# Designing a minibinder against a phage head-tail adaptor

The target is a phage head-tail adaptor from Eubacteriales, possibly a single domain of it: MISPFGQMYLRPGNLWTDFEVRRSVSRNENGFAVTEYVACGVLSGILAEASATDADRTRHRWNQEQHSLTHTLVIRGRADVQKGDQLIAQERGFLVLLCDDIGNLGASGLIYLEERNDIR

The starting binder is: SEEIEKEILILIAVVIAEFFIDKDKEEVKKVEKEMEKKSPEEIKKIIRELIKKYGISKDEIIFRVAVYLANILNSPEEQRFYAKQAYEILEELQ

Structure prediction before any mutation:
Amino acid sequence: MISPFGQMYLRPGNLWTDFEVRRSVSRNENGFAVTEYVACGVLSGILAEASATDADRTRHRWNQEQHSLTHTLVIRGRADVQKGDQLIAQERGFLVLLCDDIGNLGASGLIYLEERNDIR
Amino acid sequence: SEEIEKEILILIAVVIAEFFIDKDKEEVKKVEKEMEKKSPEEIKKIIRELIKKYGISKDEIIFRVAVYLANILNSPEEQRFYAKQAYEILEELQ
């Protein structure tokens, strides 16, 4: 059960961060499908790091392939972002794992990210 | 449940105090402790009055609640659950 009482005073400062959104597209080159990532928009929000108690995320070892939640991006309203998109902020790259729209009408959004060194 | 509703109401009140009324950390702690002594209906009344008095956007409240939840909860499922509950509570406060 969540309690604001003991947790409000330990939260880190959060940075307002701007991202380029990149999305995979498939192209036909010489009869072969070629996948590339193209810039398709921009996005801004507050980037929050995963909790210091990462033990819950790794205790059971993810049965998922390769993904670890490292950050949550909180945005105002709705954004054209979907699972599999890449977000680029300066020198940092992030894979979009999941998007959720709070209230279904674009009041705010939660975008779940994995920071990846291979995304630039 | 009523316990979860009250926790969310207290969170909303704290968010308003910190981000829209600019109370410092010690004053926010006092707000939190004061709200804990109140019924959910008393807290709802206070929140309605503050939203009206300061012209506060409910969408901005939800944004700040979501930021708070993203910092303190470990699971996306919990974050989304409480964020949805907070949104529904704020919609009912009209």
């Amino acid at each position: 059960m969540i309690s604001p009482f003991g947790q409000m005073y330990l939260r880190p400062g959060n940075l307002w961060t701007d991202f380029e959104v990149r999305r995979s597209v498939s192209r036909n080159e010489n009869g072969f499908a070629v996948t590339e990532y193209v810039a398709c928009g921009v996005l801004s929000g507050i980037l929050a790091e995963a909790s210091a108690t990462d033990a819950d995320r790794t205790r059971h070892r993810w049965n998922q392939e390769q993904h670890s939640l490292t950050h949550t991006l909180v945005i105002r309203g709705r954004a054209d972002v979907q699972k599999g998109d890449q977000l680029i902020a300066q020198e940092r790259g992030f894979l979009v794992l999941l998007c959720d729209d709070i209230g279904n009408l674009g009041a705010s959004g939660l975008i779940y990210l994995e920071e990846r060194n291979d995304i630039r | 449940s009523e316990e979860i509703e009250k926790e969310i109401l207290i969170l909303i009140a704290v968010v308003i105090a910190e981000f829209f009324i600019d109370k410092d950390k010690e004053e926010v702690k006092k707000v939190e402790k004061e709200m804990e002594k109140k019924s959910p209906e008393e807290i709802k009344k206070i929140i309605r009055e503050l939203i009206k008095k300061y012209g506060i956007s409910k969408d901005e409240i939800i944004f700040r609640v979501a930021v708070y939840l993203a910092n303190i909860l470990n699971s996306p499922e919990e974050q989304r659950f409480y964020a949805k509950q907070a949104y529904e509570i704020l919609e009912e406060l009209q």

Every structure and ranking here is a computer prediction of binding, not a measurement.

## 1. E18R + F63L

E18R + F63L ranks far lower than the starting design. In binder helix 1, R18 loses the glutamate's salt bridge to target R11 and lies against target M8 and Y9. In helix 4, L63 keeps the phenylalanine's contacts with target W16, I46 and V74 but misses I75 and R76. Leucine may be too small for this broad patch, though either substitution could be responsible.

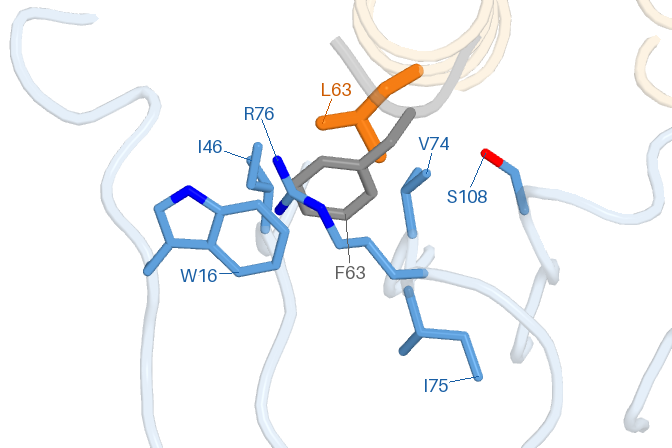
F63L beside target W16, I46, V74, I75 and R76, with the old side chain gray, the new one orange and target residues blue. Dashes in these pictures mark polar contacts in a single prediction; the text follows the consensus of the predictions, so the two can differ.

## 2. E18N + P76I + K84N

E18N + P76I + K84N ranks higher and becomes the running best. N18 also gives up the salt bridge, resting on target Y9, so that bridge appears dispensable. In binder helix 5, I76 meets target L69 and Y112 as proline did, perhaps offering them more nonpolar surface. N84 grazes target I102 and G103, where lysine had no lasting contact.

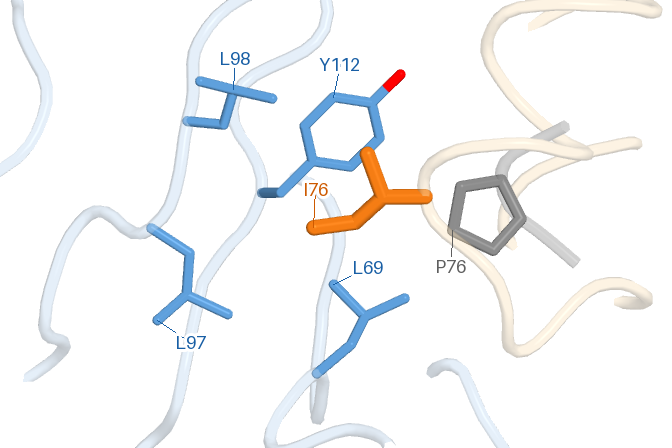
P76I with target L69, L97, L98 and Y112.

## 3. F19V + Y68Q + Y87L

With F19V + Y68Q + Y87L, the design ranks higher again, and all three substitutions carry forward. V19 loses a faint contact with target M8. Q68, in helix 4, exchanges target S3, P4 and M8 for L10. L87, in helix 5, keeps target I102 and trades G103 and A107 for L105, a good chemical match for leucine. Binder N71 also gains hydrogen bonds to the backbone of target E49 and S51.

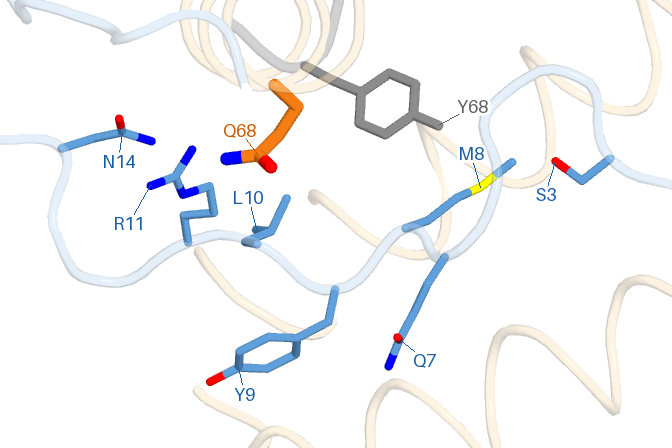
Y68Q near target S3, M8 and L10.

## 4. V14T + I62P + E78Q

V14T + I62P + E78Q ranks far lower than the running best. T14 loses valine's contact with target L10, P62 no longer brushes target I102 and S108, and binder position 78 stays clear of the interface. The binder moves, and its N71 parts from target R11, N14 and E49. Proline lacks a backbone NH and may disturb helix 4.

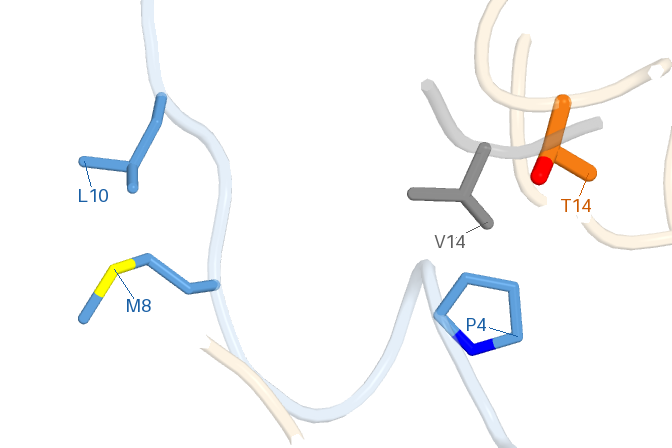
V14T with target P4, M8 and L10.

## 5. K25L + R80S

The K25L + R80S mutant ranks far lower. L25, in helix 2, gains contact with target F5 as the binder repositions. In helix 5, arginine's salt bridge to target D100 gives way to hydrogen bonds from residue 80 to target D100 and Y112. A short, neutral serine may be a poor substitute beside that acidic group.

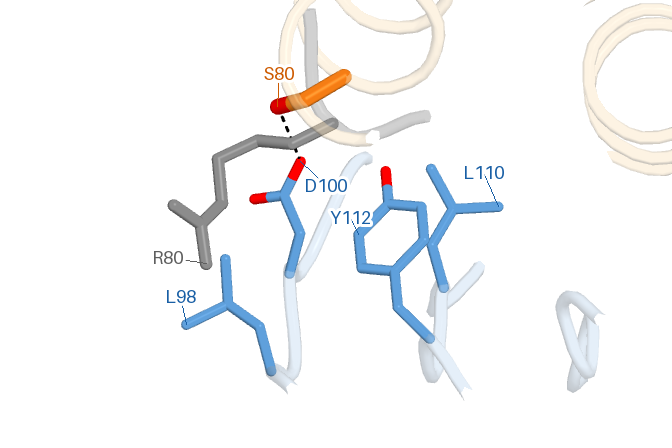
R80S beside target L98, D100, L110 and Y112.

## 6. V15P + A70S + E77R

V15P + A70S + E77R also ranks far lower. S70, in helix 4, touches target T72 just as alanine did, and binder positions 15 and 77 have no lasting contact before or after. These contacts do not explain the drop. Proline within helix 1 could distort the fold, and the binder does settle differently.

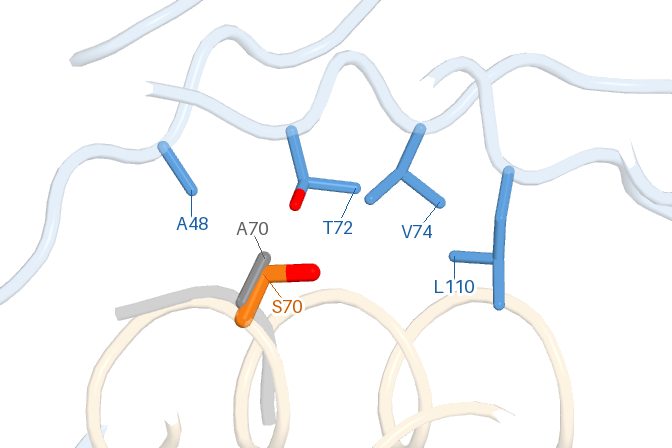
A70S among target A48, T72, V74 and L110.

## 7. K29S + V67L + L73E

Combining K29S + V67L + L73E gives a mutant that ranks lower. S29 remains off the interface. L67, in helix 4, keeps target I46 and V74 but loses N14, while the loop residue E73 meets target S51 instead of skimming F5 and A50. The binder shifts, possibly because the longer leucine fits less neatly against the target's strands.

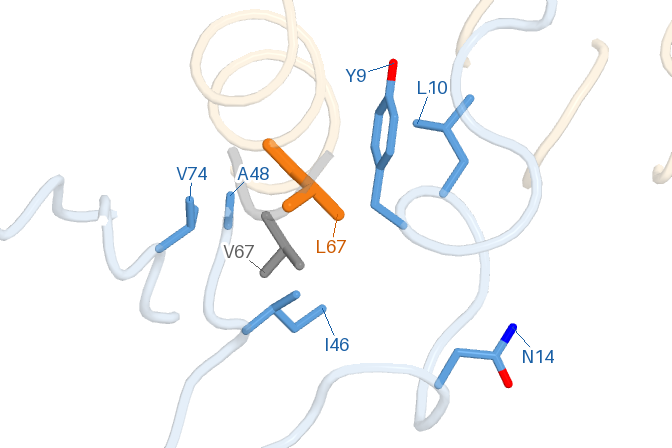
V67L with target N14, I46 and V74.

## 8. A70Q + Q79L + E91D

A70Q + Q79L + E91D ranks far lower, despite new hydrogen bonds. Q70 makes them with target I46 and T72 and also touches A48 and V74. In helix 5, L79 trades target T72 and Y112 for L110, and D91 loses a slight contact with target L105. Glutamine may need more room than alanine leaves, which would fit the binder's altered placement.

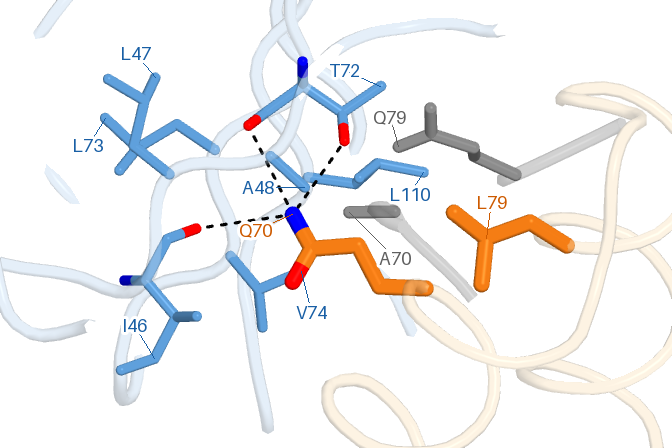
A70Q and Q79L with target I46, A48, T72, V74 and L110.

## 9. E32R + I62T + L73Y

For E32R + I62T + L73Y, the design ranks far lower. R32, in helix 2, loses contact with target M8, and Y73 loses leucine's light touch on target F5 and A50. T62 meets target A107 in place of I102 and S108. The complex rearranges, bringing binder I76 against target D56 and W62, and no single cause stands out.

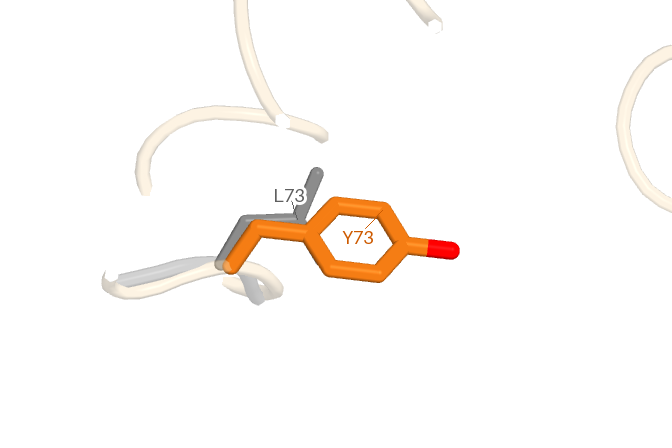
L73Y, with the old binder laid onto the new pose and no target residue near enough to draw.

## 10. I76K + E77D + E78D

I76K + E77D + E78D ranks lower. K76 keeps target Y112 but exchanges L69 for L98, bringing a charge to a largely nonpolar patch. Neither aspartate engages the target, nor did the glutamates. Aspartate is the poorer helix former, so both the lysine and a weakened helix 5 are plausible costs.

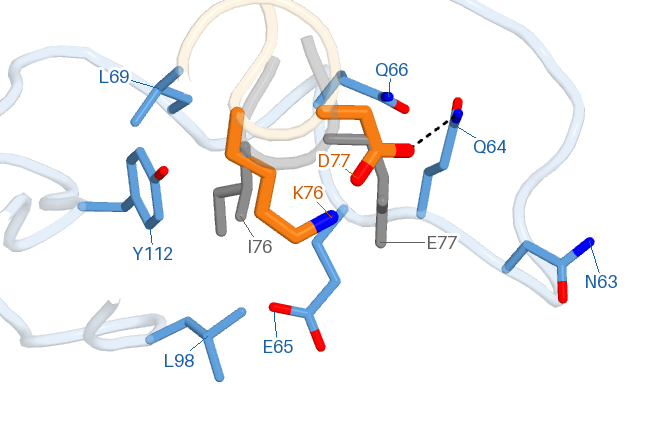
I76K and E77D near target Q66, L69, L98 and Y112.

## 11. D24I + E78G + L87F

The D24I + E78G + L87F mutant ranks lower. Binder positions 24 and 78 still make no stable contact, though glycine could loosen helix 5. F87 keeps target L105 but swaps I102 for G103 and A107. The binder moves and its F63 loses target W16, so the ring at 87 may be too bulky.

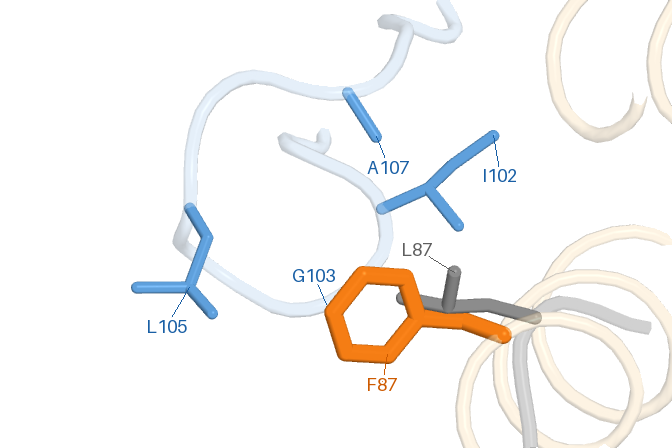
L87F beside target I102, G103, L105 and A107.

## 12. Q79I + L87A

Q79I + L87A ranks higher and takes over as the running best. I79 gives up a hydrogen bond to target T72 and nestles against L110 and Y112, both suited to a nonpolar partner. A87 only skims target I102, G103 and L105, while the repositioned binder brings its I62 against target I102.

Leucine at 79 reached target L110 without Y112 in mutant 8, but accompanying substitutions cloud that comparison. Binder N71 loses its bond to target E49 here, as in several lower-ranking mutants, so that bond seems inessential.

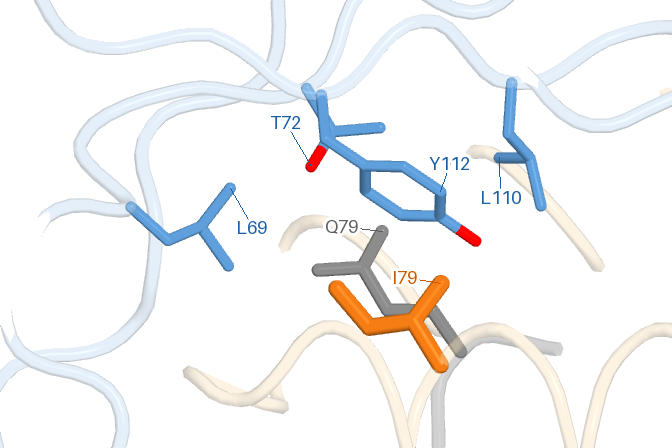
Q79I with target L69, T72, L110 and Y112.

## 13. E7R + F63Y + N74R

Against the new running best, E7R + F63Y + N74R ranks lower. R7, in helix 1, loses the salt bridge to target R59 and touches P4. Y63 keeps target V74, I75 and R76 and adds S108, but leaves W16 and I46. The loop residue R74 comes near the like-charged target R11. Unfavorable charges and a hydroxyl at a nonpolar site could each contribute as the binder shifts.

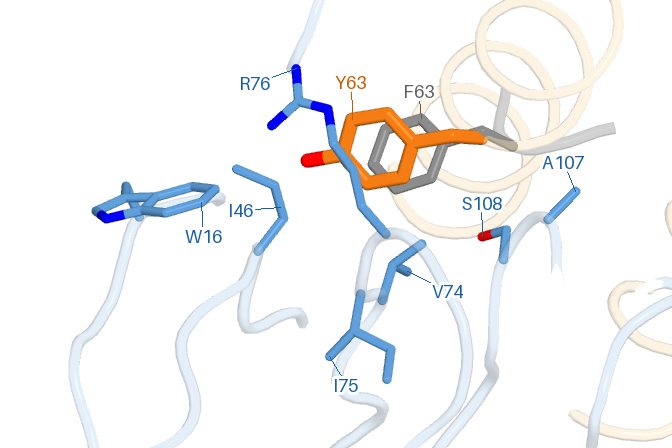
F63Y among target W16, I46, V74, I75, R76 and S108.

## 14. V14I + K23S + R80Y

V14I + K23S + R80Y ranks lower. Binder position 14 stays out of contact, and S23 loses a glancing touch on target Y9. Y80 lies against target D100 and L110 but cannot form a salt bridge. As with serine, losing that charge pair may matter. The binder also moves, placing its E77 near the similarly acidic target D56.

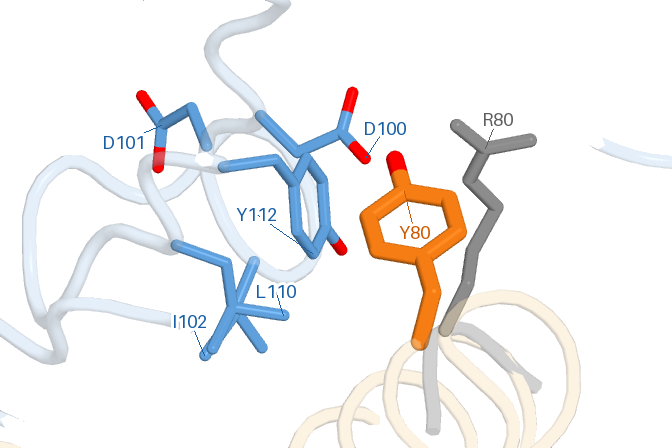
R80Y near target D100, L110 and Y112, with the old binder laid onto the new pose.

## 15. K25E + E32D

K25E + E32D ranks about level with the running best, which stays in place. E25 loses lysine's contact with target Y9, and D32 brushes target M1 instead of I2 and P4. These helix 2 contacts appear to contribute little.

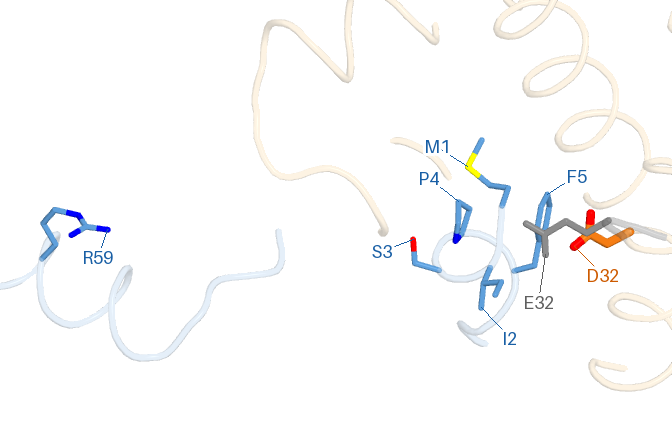
E32D near target M1, I2 and P4.

## 16. E7N + F63R

E7N + F63R ranks far lower. No reliable binding arrangement emerges, so the new contacts are unknown. Asparagine cannot keep the salt bridge to target R59, and arginine would put a charge where phenylalanine covered target W16, I46 and V74, close to the positive R76. Either could be costly.

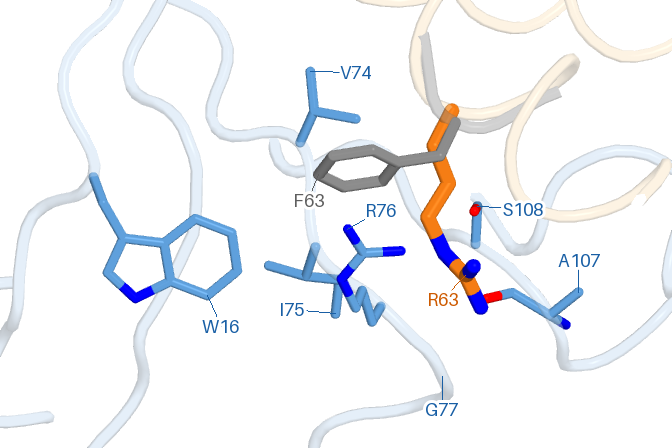
F63R near target W16, V74, I75 and R76, with the mutant laid onto the earlier design's pose.

## 17. R64Q + S75R + Y82W

R64Q + S75R + Y82W leaves the ranking essentially unchanged and is not kept. Q64, in helix 4, removes a positive charge near target R76. The loop residue R75 only grazes target Q66 and L69. W82, in helix 5, loses tyrosine's hydrogen bond and packing with target H60. The effects may be small, or they may cancel.

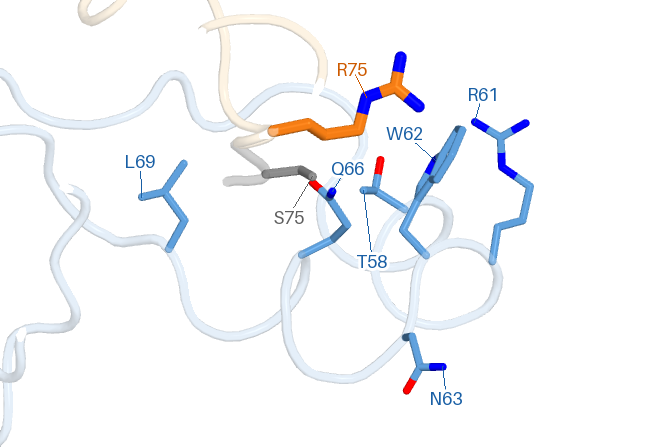
S75R with target N63, Q66 and L69.

## 18. D59N + R80K + Y82F

Though chemically conservative, D59N + R80K + Y82F ranks far lower. N59, in helix 4, still touches target A107, and K80 keeps the salt bridge to target D100. F82 leaves target H60 for F5, but tryptophan lost H60 without an overall penalty. The binder shifts, separating its I76 from target L98 and its I79 from target Y112. That lost packing may matter, and a salt bridge at 80 is evidently no guarantee.

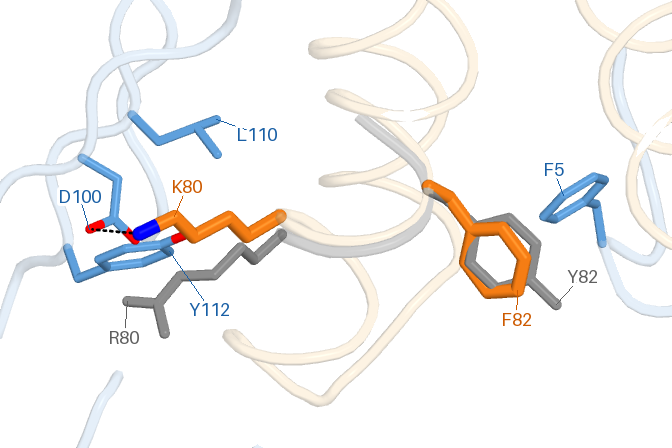
R80K and Y82F near target F5, D100, L110 and Y112, with the old binder laid onto the new pose.

## 19. K23W + K25L

K23W + K25L ranks about the same, so the running best stands. W23 loses a faint contact with target Y9, and L25 moves from target Y9 to F5. Tolerance of K25L here points to R80S as the likelier cause of the drop in mutant 5, although the backgrounds differ.

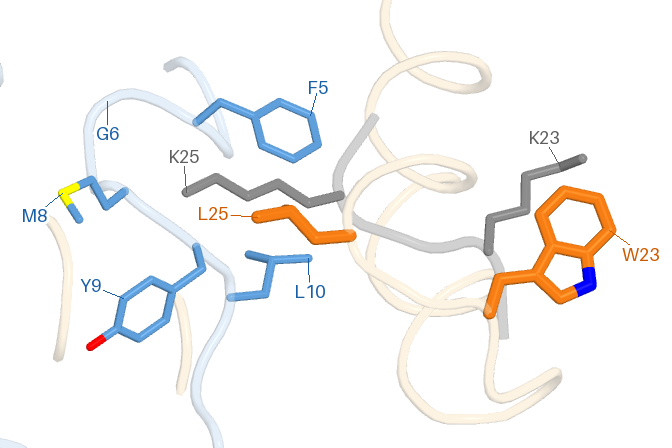
K25L and K23W near target F5, M8, Y9 and L10.

## The best design and what the target wants

Mutant 12 is the best overall. It ranks far higher than the start, has a confidently predicted interface, and carries E18N + F19V + Y68Q + P76I + Q79I + K84N + Y87A.

Its sequence is: SEEIEKEILILIAVVIANVFIDKDKEEVKKVEKEMEKKSPEEIKKIIRELIKKYGISKDEIIFRVAVQLANILNSIEEIRFYANQAAEILEELQ

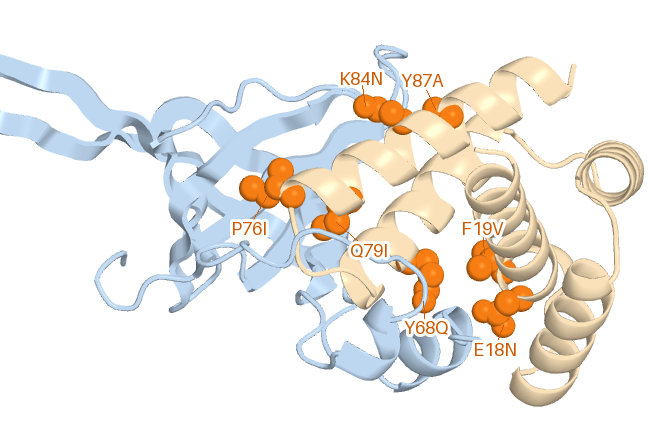
The final complex, with the target pale blue, the binder pale orange and side chains that differ from the start as orange spheres.

The predictions favor nonpolar packing from binder helices 4 and 5, with the caution that every substitution was tested alongside others. In helix 4, they favor phenylalanine at 63 across target W16, I46, V74, I75 and R76, valine at 67 against target I46 and V74, a small alanine at 70 beside target T72, and isoleucine at 62 against target I102. In helix 5, isoleucines at 76 and 79 cover the target patch of L69, L97, L98, L110 and Y112, while position 87 seems to prefer alanine or leucine to a ring.

Around this core, the predictions favor keeping the salt bridges from binder R80 to target D100 and from binder E7 to target R59, along with the loop residues L73 and N74 at target S51. Binder positions 23 and 25 look permissive. The changes to avoid are prolines within helices, charges on the nonpolar patches, extra bulk at 67 or 70, and replacement of F63 or R80, even by a close chemical relative.